The target is the DUF6883 domain-containing protein from unclassified Synechococcales.

Target sequence: MYLQNAIIEPRKLGGYLLDLDHPQGMGKCIYLMRAGFRPEEPEVLEQAILRLVASVEAVYDGEDSGRFFYSVTGPIYGPLNVVGAKTIWEMNNDEPRLYDFRFVTLKPRQRWK

Starting binder design: GKMTSMDKLLDLLEALEEAGSVRLLRSIMAFLDRKFPKEFKALRKARESPDASDEEVLKHLQKLSKKLEKKSDVFEEFLAEVRAALEALAAAQ

This is the structural model for those sequences.
């Protein structure tokens, strides 16, 4: 299944993935900066993640307390380099219409080739 | 083997995040700030600078990576201590 309605909250980009001072984001920030992503241009990272979501099928990645997760794993194309990542998405079913998938986190996959 | 000291750092940071060990994550930040202050501070400044190019940021990452390799015995001993602490916390649960 390809995620059709993938949503990335802006705070996840500049305030987490690209924030060197975020304790849980520091490693991700270092990793993504190696690919050339910068906190001043969060839209570049956003588009690279959405490109991955459009090109690789999602896999069901379990549930926790009634929340359902999907993962999309593959290449993230940065301005300077390509890095591998597993992106985690939560299915949002709070609305009476088609489900949206909200970005949760990105996990480095250093051995992706 | 095939992993750099930077790669080992990144793997440990991922494991600590998955375990929810904010305290141990902060200990790594404090260690980098104490032992590699010039390189880590330069990276923080480059992150905050609107004028820094992608190449300039990568230079600071490469300098930090080279420093980590040059002092890998001290650095990797620290990482092993943090990983042992993580394992001890997991065993207590």
């Amino acid at each position: 299944m390809y995620l059709q309605n993938a949503i990335i909250e802006p705070r996840k980009l500049g305030g987490y993935l690209l924030d060197l001072d975020h304790p849980q984001g520091m490693g991700k920030c270092i990793y993504l900066m190696r690919a050339g992503f910068r906190p001043e241009e969060p839209e570049v990272l956003e588009q690279a993640i959405l490109r991955l979501v459009a090109s690789v099928e999602a896999v069901y990645d379990g549930e926790d307390s009634g929340r359902f997760f999907y993962s999309v794993t593959g290449p993230i194309y940065g301005p300077l380099n390509v890095v591998g990542a597993k992106t985690i998405w939560e299915m949002n079913n709070d609305e009476p219409r088609l489900y949206d998938f909200r970005f949760v986190t990105l996990k480095p996959r250093q051995r992706w080739k | 083997g095939k992993m750099t000291s930077m790669d080992k750092l990144l793997d440990l940071l991922e494991a600590l995040e998955e375990a929810g060990s904010v305290r141990l994550l902060r200990s790594i930040m404090a260690f980098l700030d104490r032992k590699f202050p010039k390189e880590f501070k330069a990276l923080r400044k480059a992150r905050e600078s609107p004028d820094a190019s992608d190449e300039e940021v990568l230079k600071h990452l490469q300098k930090l990576s080279k420093k980590l390799e040059k002092k890998s015995d001290v650095f990797e001993e620290f990482l092993a201590e943090v990983r042992a602490a993580l394992e001890a916390l997991a065993a207590a649960q």

The structures and the binding outcomes described here were all computed; no laboratory measurement of affinity supports them.

### Variant 1: p.Asp7Thr

The starting design was the first working design. Its Asp7, in helix 1, formed a salt bridge with the target's Arg34 and packed against the target's Gln110. The swap put threonine there.

Predicted binding was far weaker than that of the working design, which stayed as it was. The model did not settle on a placement for the variant, so no new contacts can be described. Threonine has no charge to offer Arg34, which probably mattered.

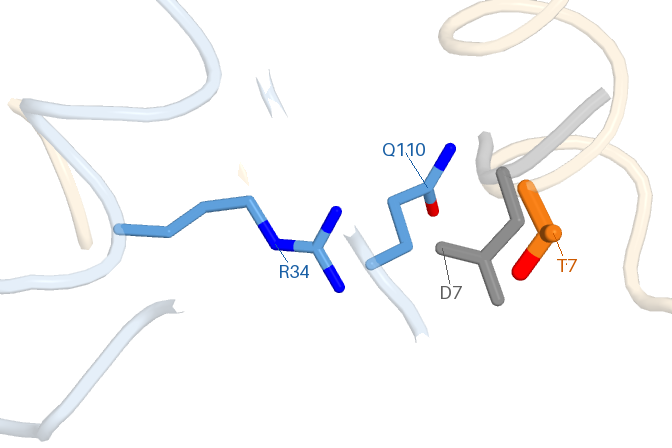
Close-up of p.Asp7Thr laid onto the earlier design's pose, with the old side chain gray, the new one orange and target residues Arg34 and Gln110 blue. These views use one predicted model apiece and draw its polar contacts as dashes; the discussion ignores those that don't recur across predictions.

### Variant 2: p.Glu17Val

Glu17, also in helix 1, hydrogen-bonded to the target's Tyr16, packed on its Gln24 and formed a salt bridge with its Lys28. The swap brought in valine.

Toward the target, this was predicted to be much the weaker binder, and the swap was dropped. Again the modelled complex was too uncertain to read contacts from. Valine can neither pair with Lys28 nor hydrogen-bond through its side chain, a likely reason for the loss.

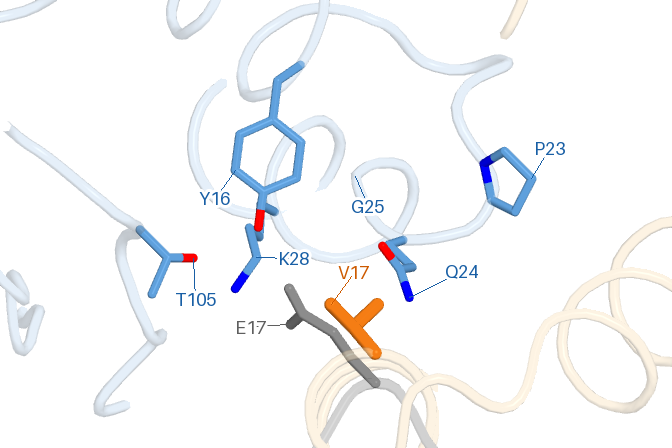
Close-up of p.Glu17Val laid onto the earlier design's pose, with target residues including Tyr16, Gln24 and Lys28.

### Variant 3: p.Ala52Ser

Ala52 sat in the loop before helix 4, where its backbone hydrogen-bonded to the target's Arg38. The swap to serine added a small polar group.

The interaction with the target was predicted to be greatly strengthened, and p.Ala52Ser became part of the working design. Ser52 kept the same backbone hydrogen bond. Elsewhere, the binder's Glu17 now packed on Lys28 and its Val57 on Arg38, while Arg44 lost its packing on Leu20, Arg47 its salt bridge with Asp21, and Asp54 its packing on Gly36. These mixed changes do not explain so large a gain.

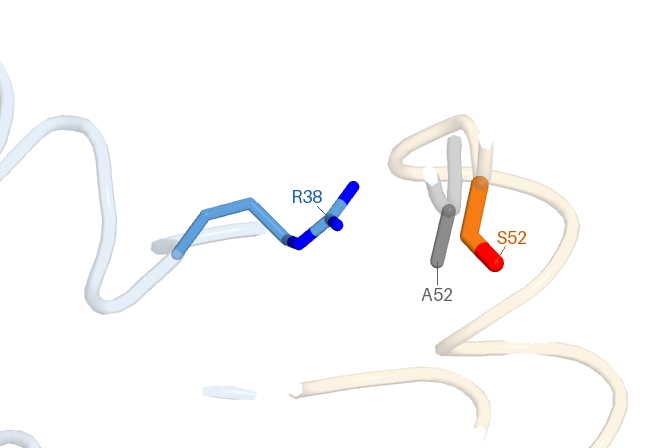
Close-up of p.Ala52Ser beside the target's Arg38.

### Variant 4: p.Asp7Lys

This variant returned to Asp7, which in the working design held its salt bridge with the target's Arg34 and made a backbone hydrogen bond to Gln110. The swap to lysine reversed the charge.

Predicted binding fell far below that of the working design, which was kept. No dependable pose emerged. Lysine would bring a positive charge towards Arg34, so repulsion is a plausible cause; the threonine result suggests that losing the negative charge was already costly.

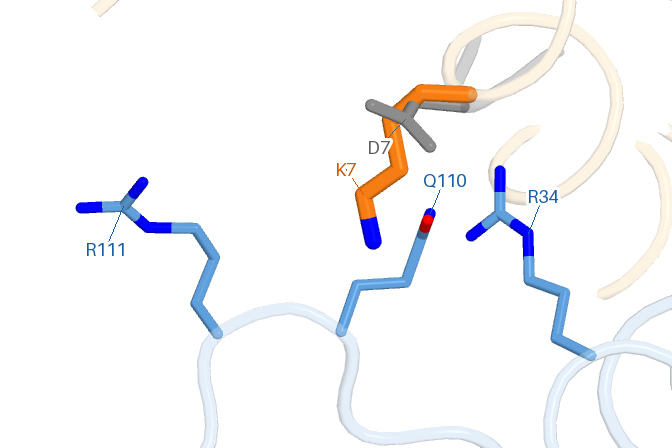
Close-up of p.Asp7Lys laid onto the earlier design's pose, with target residues Arg34, Gln110 and Arg111.

### Variant 5: p.Leu10Gln

Leu10, in helix 1, packed against the target's Gly27, Ile30, Tyr31 and Gln110. The swap to glutamine replaced a greasy side chain with a polar one.

Toward the target, the variant was predicted to be far weaker and was not carried forward. Its placement was unresolved, so the fate of those contacts is unknown. A polar side chain is probably a poor match for a site lined by Ile30 and Tyr31.

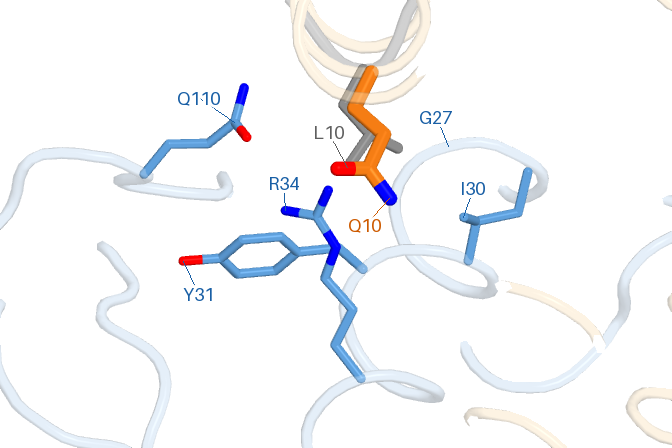
Close-up of p.Leu10Gln laid onto the earlier design's pose, with target residues Gly27, Ile30, Tyr31, Arg34 and Gln110.

### Variant 6: p.Glu17Ile

In the working design, Glu17 packed on the target's Gln24 and Lys28 and kept its salt bridge with Lys28. The swap was to isoleucine, bulkier than the valine tried earlier and equally uncharged.

The interaction with the target was predicted to be severely weakened, leaving the working design unchanged. The model gave no trustworthy contacts for Ile17. As with valine, the missing negative charge is the likeliest explanation.

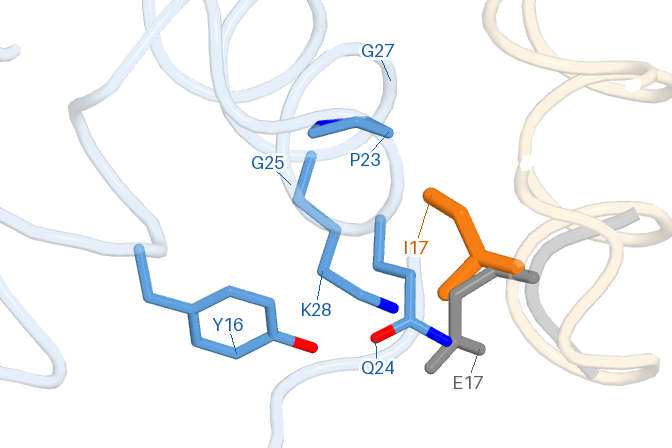
Close-up of p.Glu17Ile laid onto the earlier design's pose, with target residues including Gln24 and Lys28.

### Variant 7: p.Glu14Pro

Glu14, in helix 1, formed a salt bridge with the target's Lys28 and packed on its Lys107. The swap to proline removed the charge and placed a helix-disfavoring residue within the helix.

Predicted binding was far weaker relative to the working design, which stood. The complex could not be placed with confidence. Loss of charge and strain on the helix could each have contributed, and this variant cannot separate them.

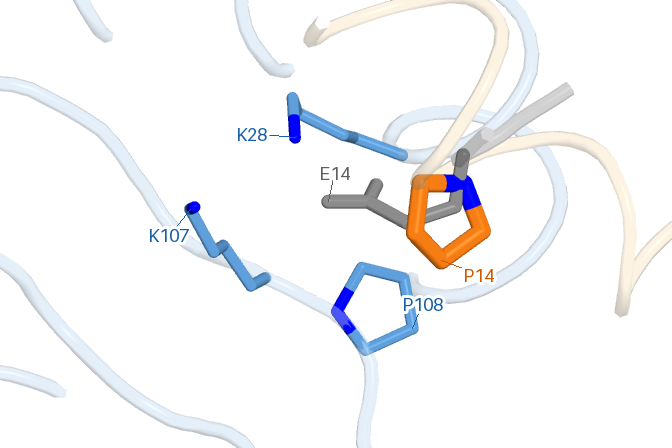
Close-up of p.Glu14Pro laid onto the earlier design's pose, with target residues Lys28, Lys107 and Pro108.

### Variant 8: p.Glu17Thr

Glu17 still packed on the target's Gln24 and Lys28 and paired with Lys28 through its charge. This swap tried threonine, which is polar but neutral.

Toward the target, the variant was predicted to be a far weaker binder and was set aside. Its pose was too uncertain for a contact comparison. Polarity alone apparently did not make up for the lost charge, in line with the valine and isoleucine results.

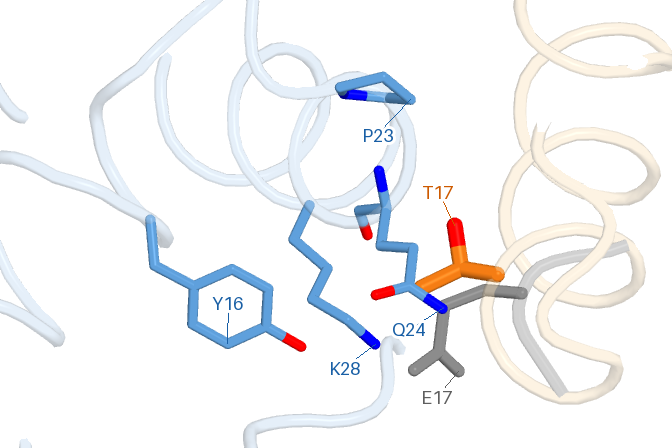
Close-up of p.Glu17Thr laid onto the earlier design's pose, with target residues Tyr16, Pro23, Gln24 and Lys28.

### Variant 9: p.Leu61Phe

Leu61, in helix 4, packed on the target's Met33 and Arg34. The swap to phenylalanine kept the site hydrophobic but made the side chain larger and aromatic.

The interaction with the target was predicted to be much weakened, so leucine stayed. Phe61 kept both contacts and added Ile30, and the binder's Arg44 gained packing on Leu20. However, Leu10 lost Gly27, and Leu25 lost Pro23 and Gln24. The larger ring may have disturbed packing elsewhere.

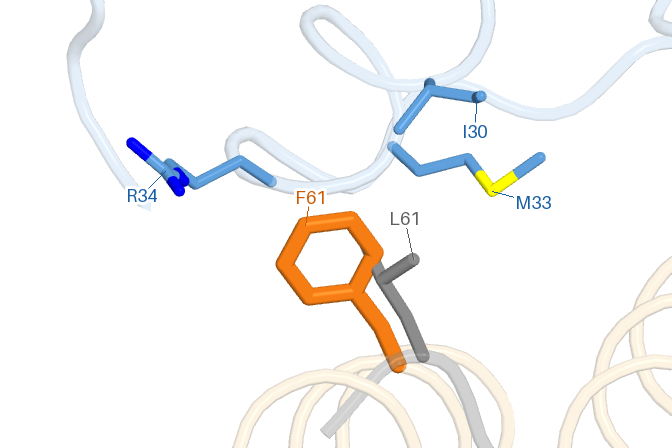
Close-up of p.Leu61Phe with target residues Ile30, Met33 and Arg34.

### Variant 10: p.Leu61Arg

The same leucine, packed on the target's Met33 and Arg34, was next exchanged for arginine, which is long and positively charged.

Predicted binding was far weaker than the working design's, and the swap was rejected. No reliable pose was available to show what Arg61 touched. Bringing a positive charge near Arg34 was probably unfavorable.

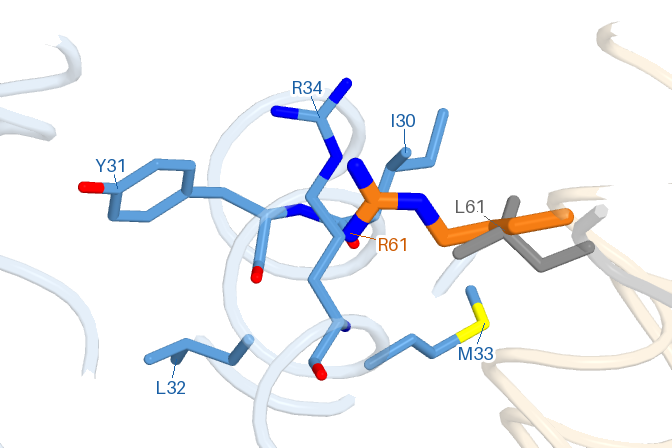
Close-up of p.Leu61Arg laid onto the earlier design's pose, with target residues including Met33 and Arg34.

### Variant 11: p.Leu25Phe

Leu25, in helix 2, packed on the target's Pro23 and Gln24. The swap introduced phenylalanine's larger, aromatic side chain.

Toward the target, the variant was predicted to be about as strong as the working design, which was retained. Phe25 packed on His22, Pro23 and Met26, giving up Gln24. The binder's Phe40 gained packing on Met26, while Glu17 lost Lys28, Arg26 lost Pro23 and Met29 lost Asp21. The gains and losses may have roughly balanced.

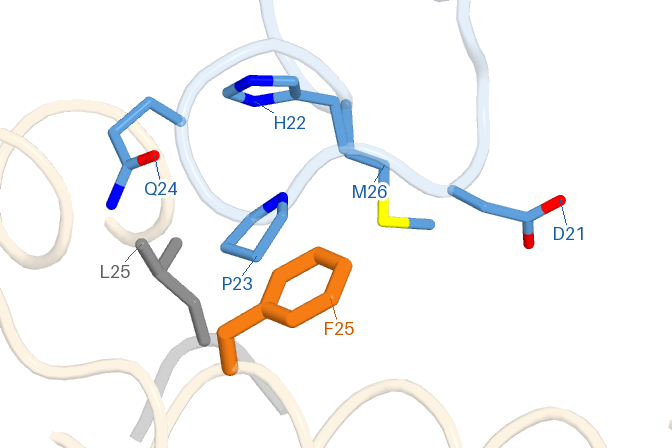
Close-up of p.Leu25Phe with target residues Asp21, His22, Pro23, Gln24 and Met26.

### Variant 12: p.Glu14Tyr

Glu14 again supplied a salt bridge to the target's Lys28 and packing on Lys107. This time the swap was to tyrosine, large, aromatic and neutral.

The interaction with the target was predicted to be drastically weakened, and glutamate was kept. The model left Tyr14's contacts unresolved. Because tyrosine, like proline, cannot supply the negative charge, its loss is the simplest shared explanation.

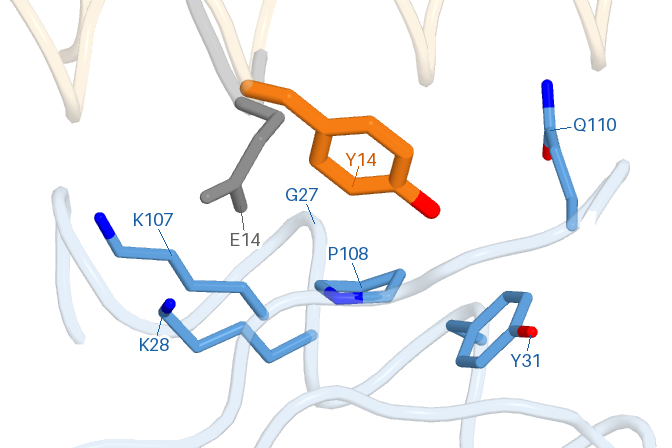
Close-up of p.Glu14Tyr with target residues including Lys28, Tyr31 and Lys107.

### Variant 13: p.Met29Glu

Met29, in helix 2, packed on the target's Asp21, Pro23 and Met26. The swap to glutamate replaced a hydrophobic side chain with a negatively charged one.

Predicted binding was far weaker relative to the working design, which did not change. No settled pose was obtained. A negative charge near Asp21, in place of a side chain suited to Pro23 and Met26, probably fitted poorly.

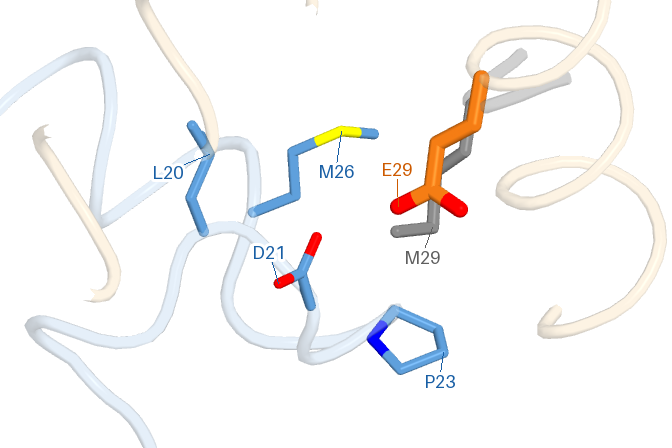
Close-up of p.Met29Glu laid onto the earlier design's pose, with target residues Leu20, Asp21, Pro23 and Met26.

### Variant 14: p.Asp11Tyr

Asp11, in helix 1, hydrogen-bonded to the target's Gln110. The swap to tyrosine exchanged a small acid for a large aromatic.

Toward the target, the variant was predicted to be much the weaker binder and went no further. Tyr11 made only slight contact with Gln110. The binder's Asp7 also lost its backbone hydrogen bond to Gln110, and Glu17 its packing on Lys28. Tyrosine's bulk may have disturbed this edge of the interface.

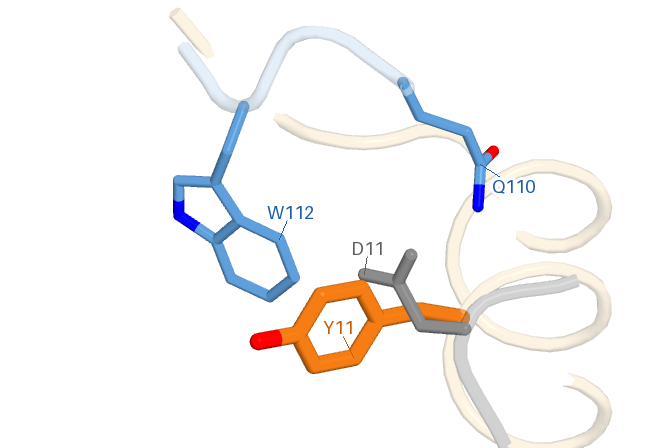
Close-up of p.Asp11Tyr with target residues Gln110 and Trp112.

### Variant 15: p.Phe40Tyr

Phe40, in helix 3, made only light contact with the target's Leu20 and Met26. The swap to tyrosine kept the ring and added a hydroxyl group.

The interaction with the target was predicted to be essentially preserved, and the working design was left alone. Tyr40 touched the same two residues just as lightly. Elsewhere, the binder's Asp54 gained packing on Gly36 and Leu58 on Arg34. The similar shape of the two rings probably explains the small effect.

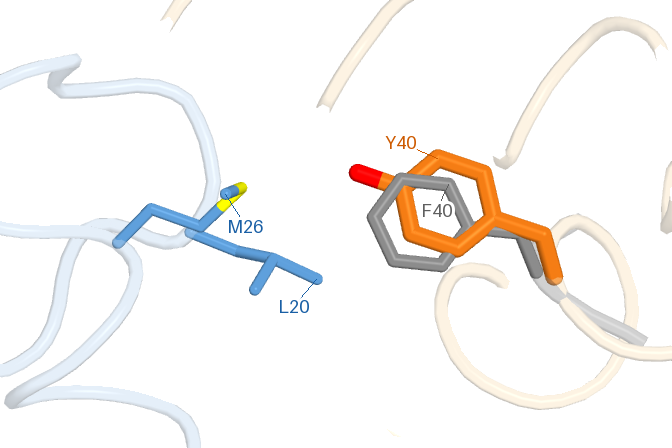
Close-up of p.Phe40Tyr with target residues Leu20 and Met26.

### Variant 16: p.Ala46Asp

Ala46, in helix 3, came only marginally within reach of the target's Arg38. The swap to aspartate added a negative charge.

Predicted binding was weaker than that of the working design, so alanine remained. Asp46 made no lasting contact with the target. The binder's Arg47 gained salt bridges with Asp19 and Asp21, but both Arg47 and Leu43 lost packing on Met33. That lost hydrophobic packing may have outweighed the new charge pairs.

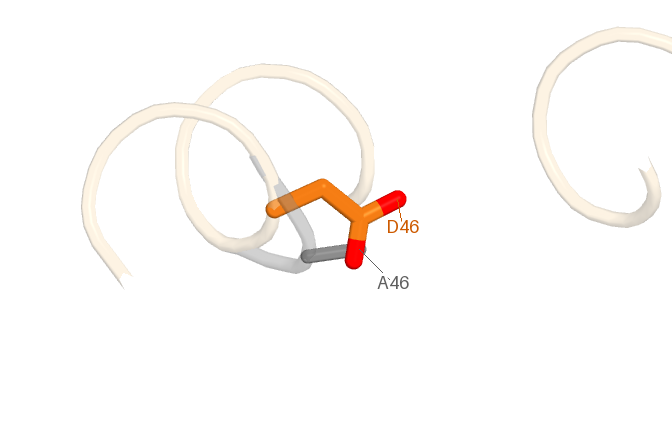
Close-up of p.Ala46Asp, with no target residue close enough to be drawn.

### Variant 17: p.Ser65Glu

Ser65, in helix 4, had no steady contact with the target. The swap to glutamate gave it a longer, negatively charged side chain.

Toward the target, the variant was predicted to be the stronger binder by a clear margin, and the swap joined p.Ala52Ser in the working design. Glu65 formed a salt bridge with Arg34, and the binder's Leu58 gained packing on the same residue, while Val22 lost Pro23. The new charge pair is the likely source of the gain.

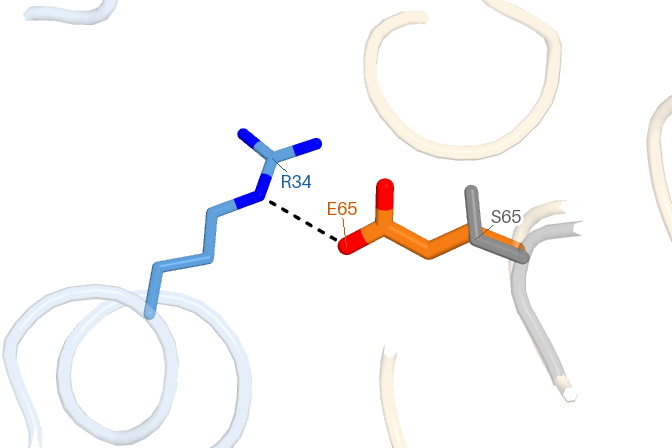
Close-up of p.Ser65Glu with the target's Arg34.

### The best design

The best design overall was p.Ala52Ser/p.Ser65Glu, predicted to bind far more strongly than the starting design.

Final binder sequence: GKMTSMDKLLDLLEALEEAGSVRLLRSIMAFLDRKFPKEFKALRKARESPDSSDEEVLKHLQKLEKKLEKKSDVFEEFLAEVRAALEALAAAQ

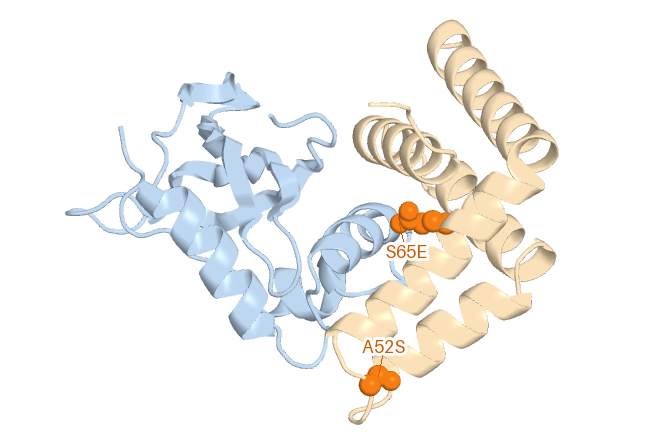
The whole final complex, with the target pale blue, the binder pale orange and the side chains that differ from the start shown as orange spheres.

### What this target wants from a binder

The predictions favored acidic side chains facing the target's basic residues. Asp7 and Glu65 both paired with Arg34, while Glu14 and Glu17 paired with Lys28. Every neutral or positive replacement tried at positions 7, 14 and 17 was predicted to be far worse, although proline at 14 may also have strained the helix. Asp11 is best kept too, since tyrosine there weakened the contact with Gln110. Acid is not welcome everywhere: it did badly at position 29, near Asp21, and at position 46, where it found no partner.

Between the charges, the interface called for hydrophobic packing. Leu10 against Ile30 and Tyr31, Met29 against Pro23 and Met26, and Leu61 against Met33 all looked important. Position 61 seemed particular about size as well as polarity, since phenylalanine and arginine both failed there in the predictions. Positions 25 and 40 were more forgiving: phenylalanine at 25 and tyrosine at 40 changed little.

In the loop, serine at position 52 was strongly favored over alanine, but the contacts do not show why, so that preference should not be assumed to hold at other loop positions. The predictions favor keeping the helix 1 acids and the hydrophobic contacts, and adding new acids only where a basic target residue is within reach.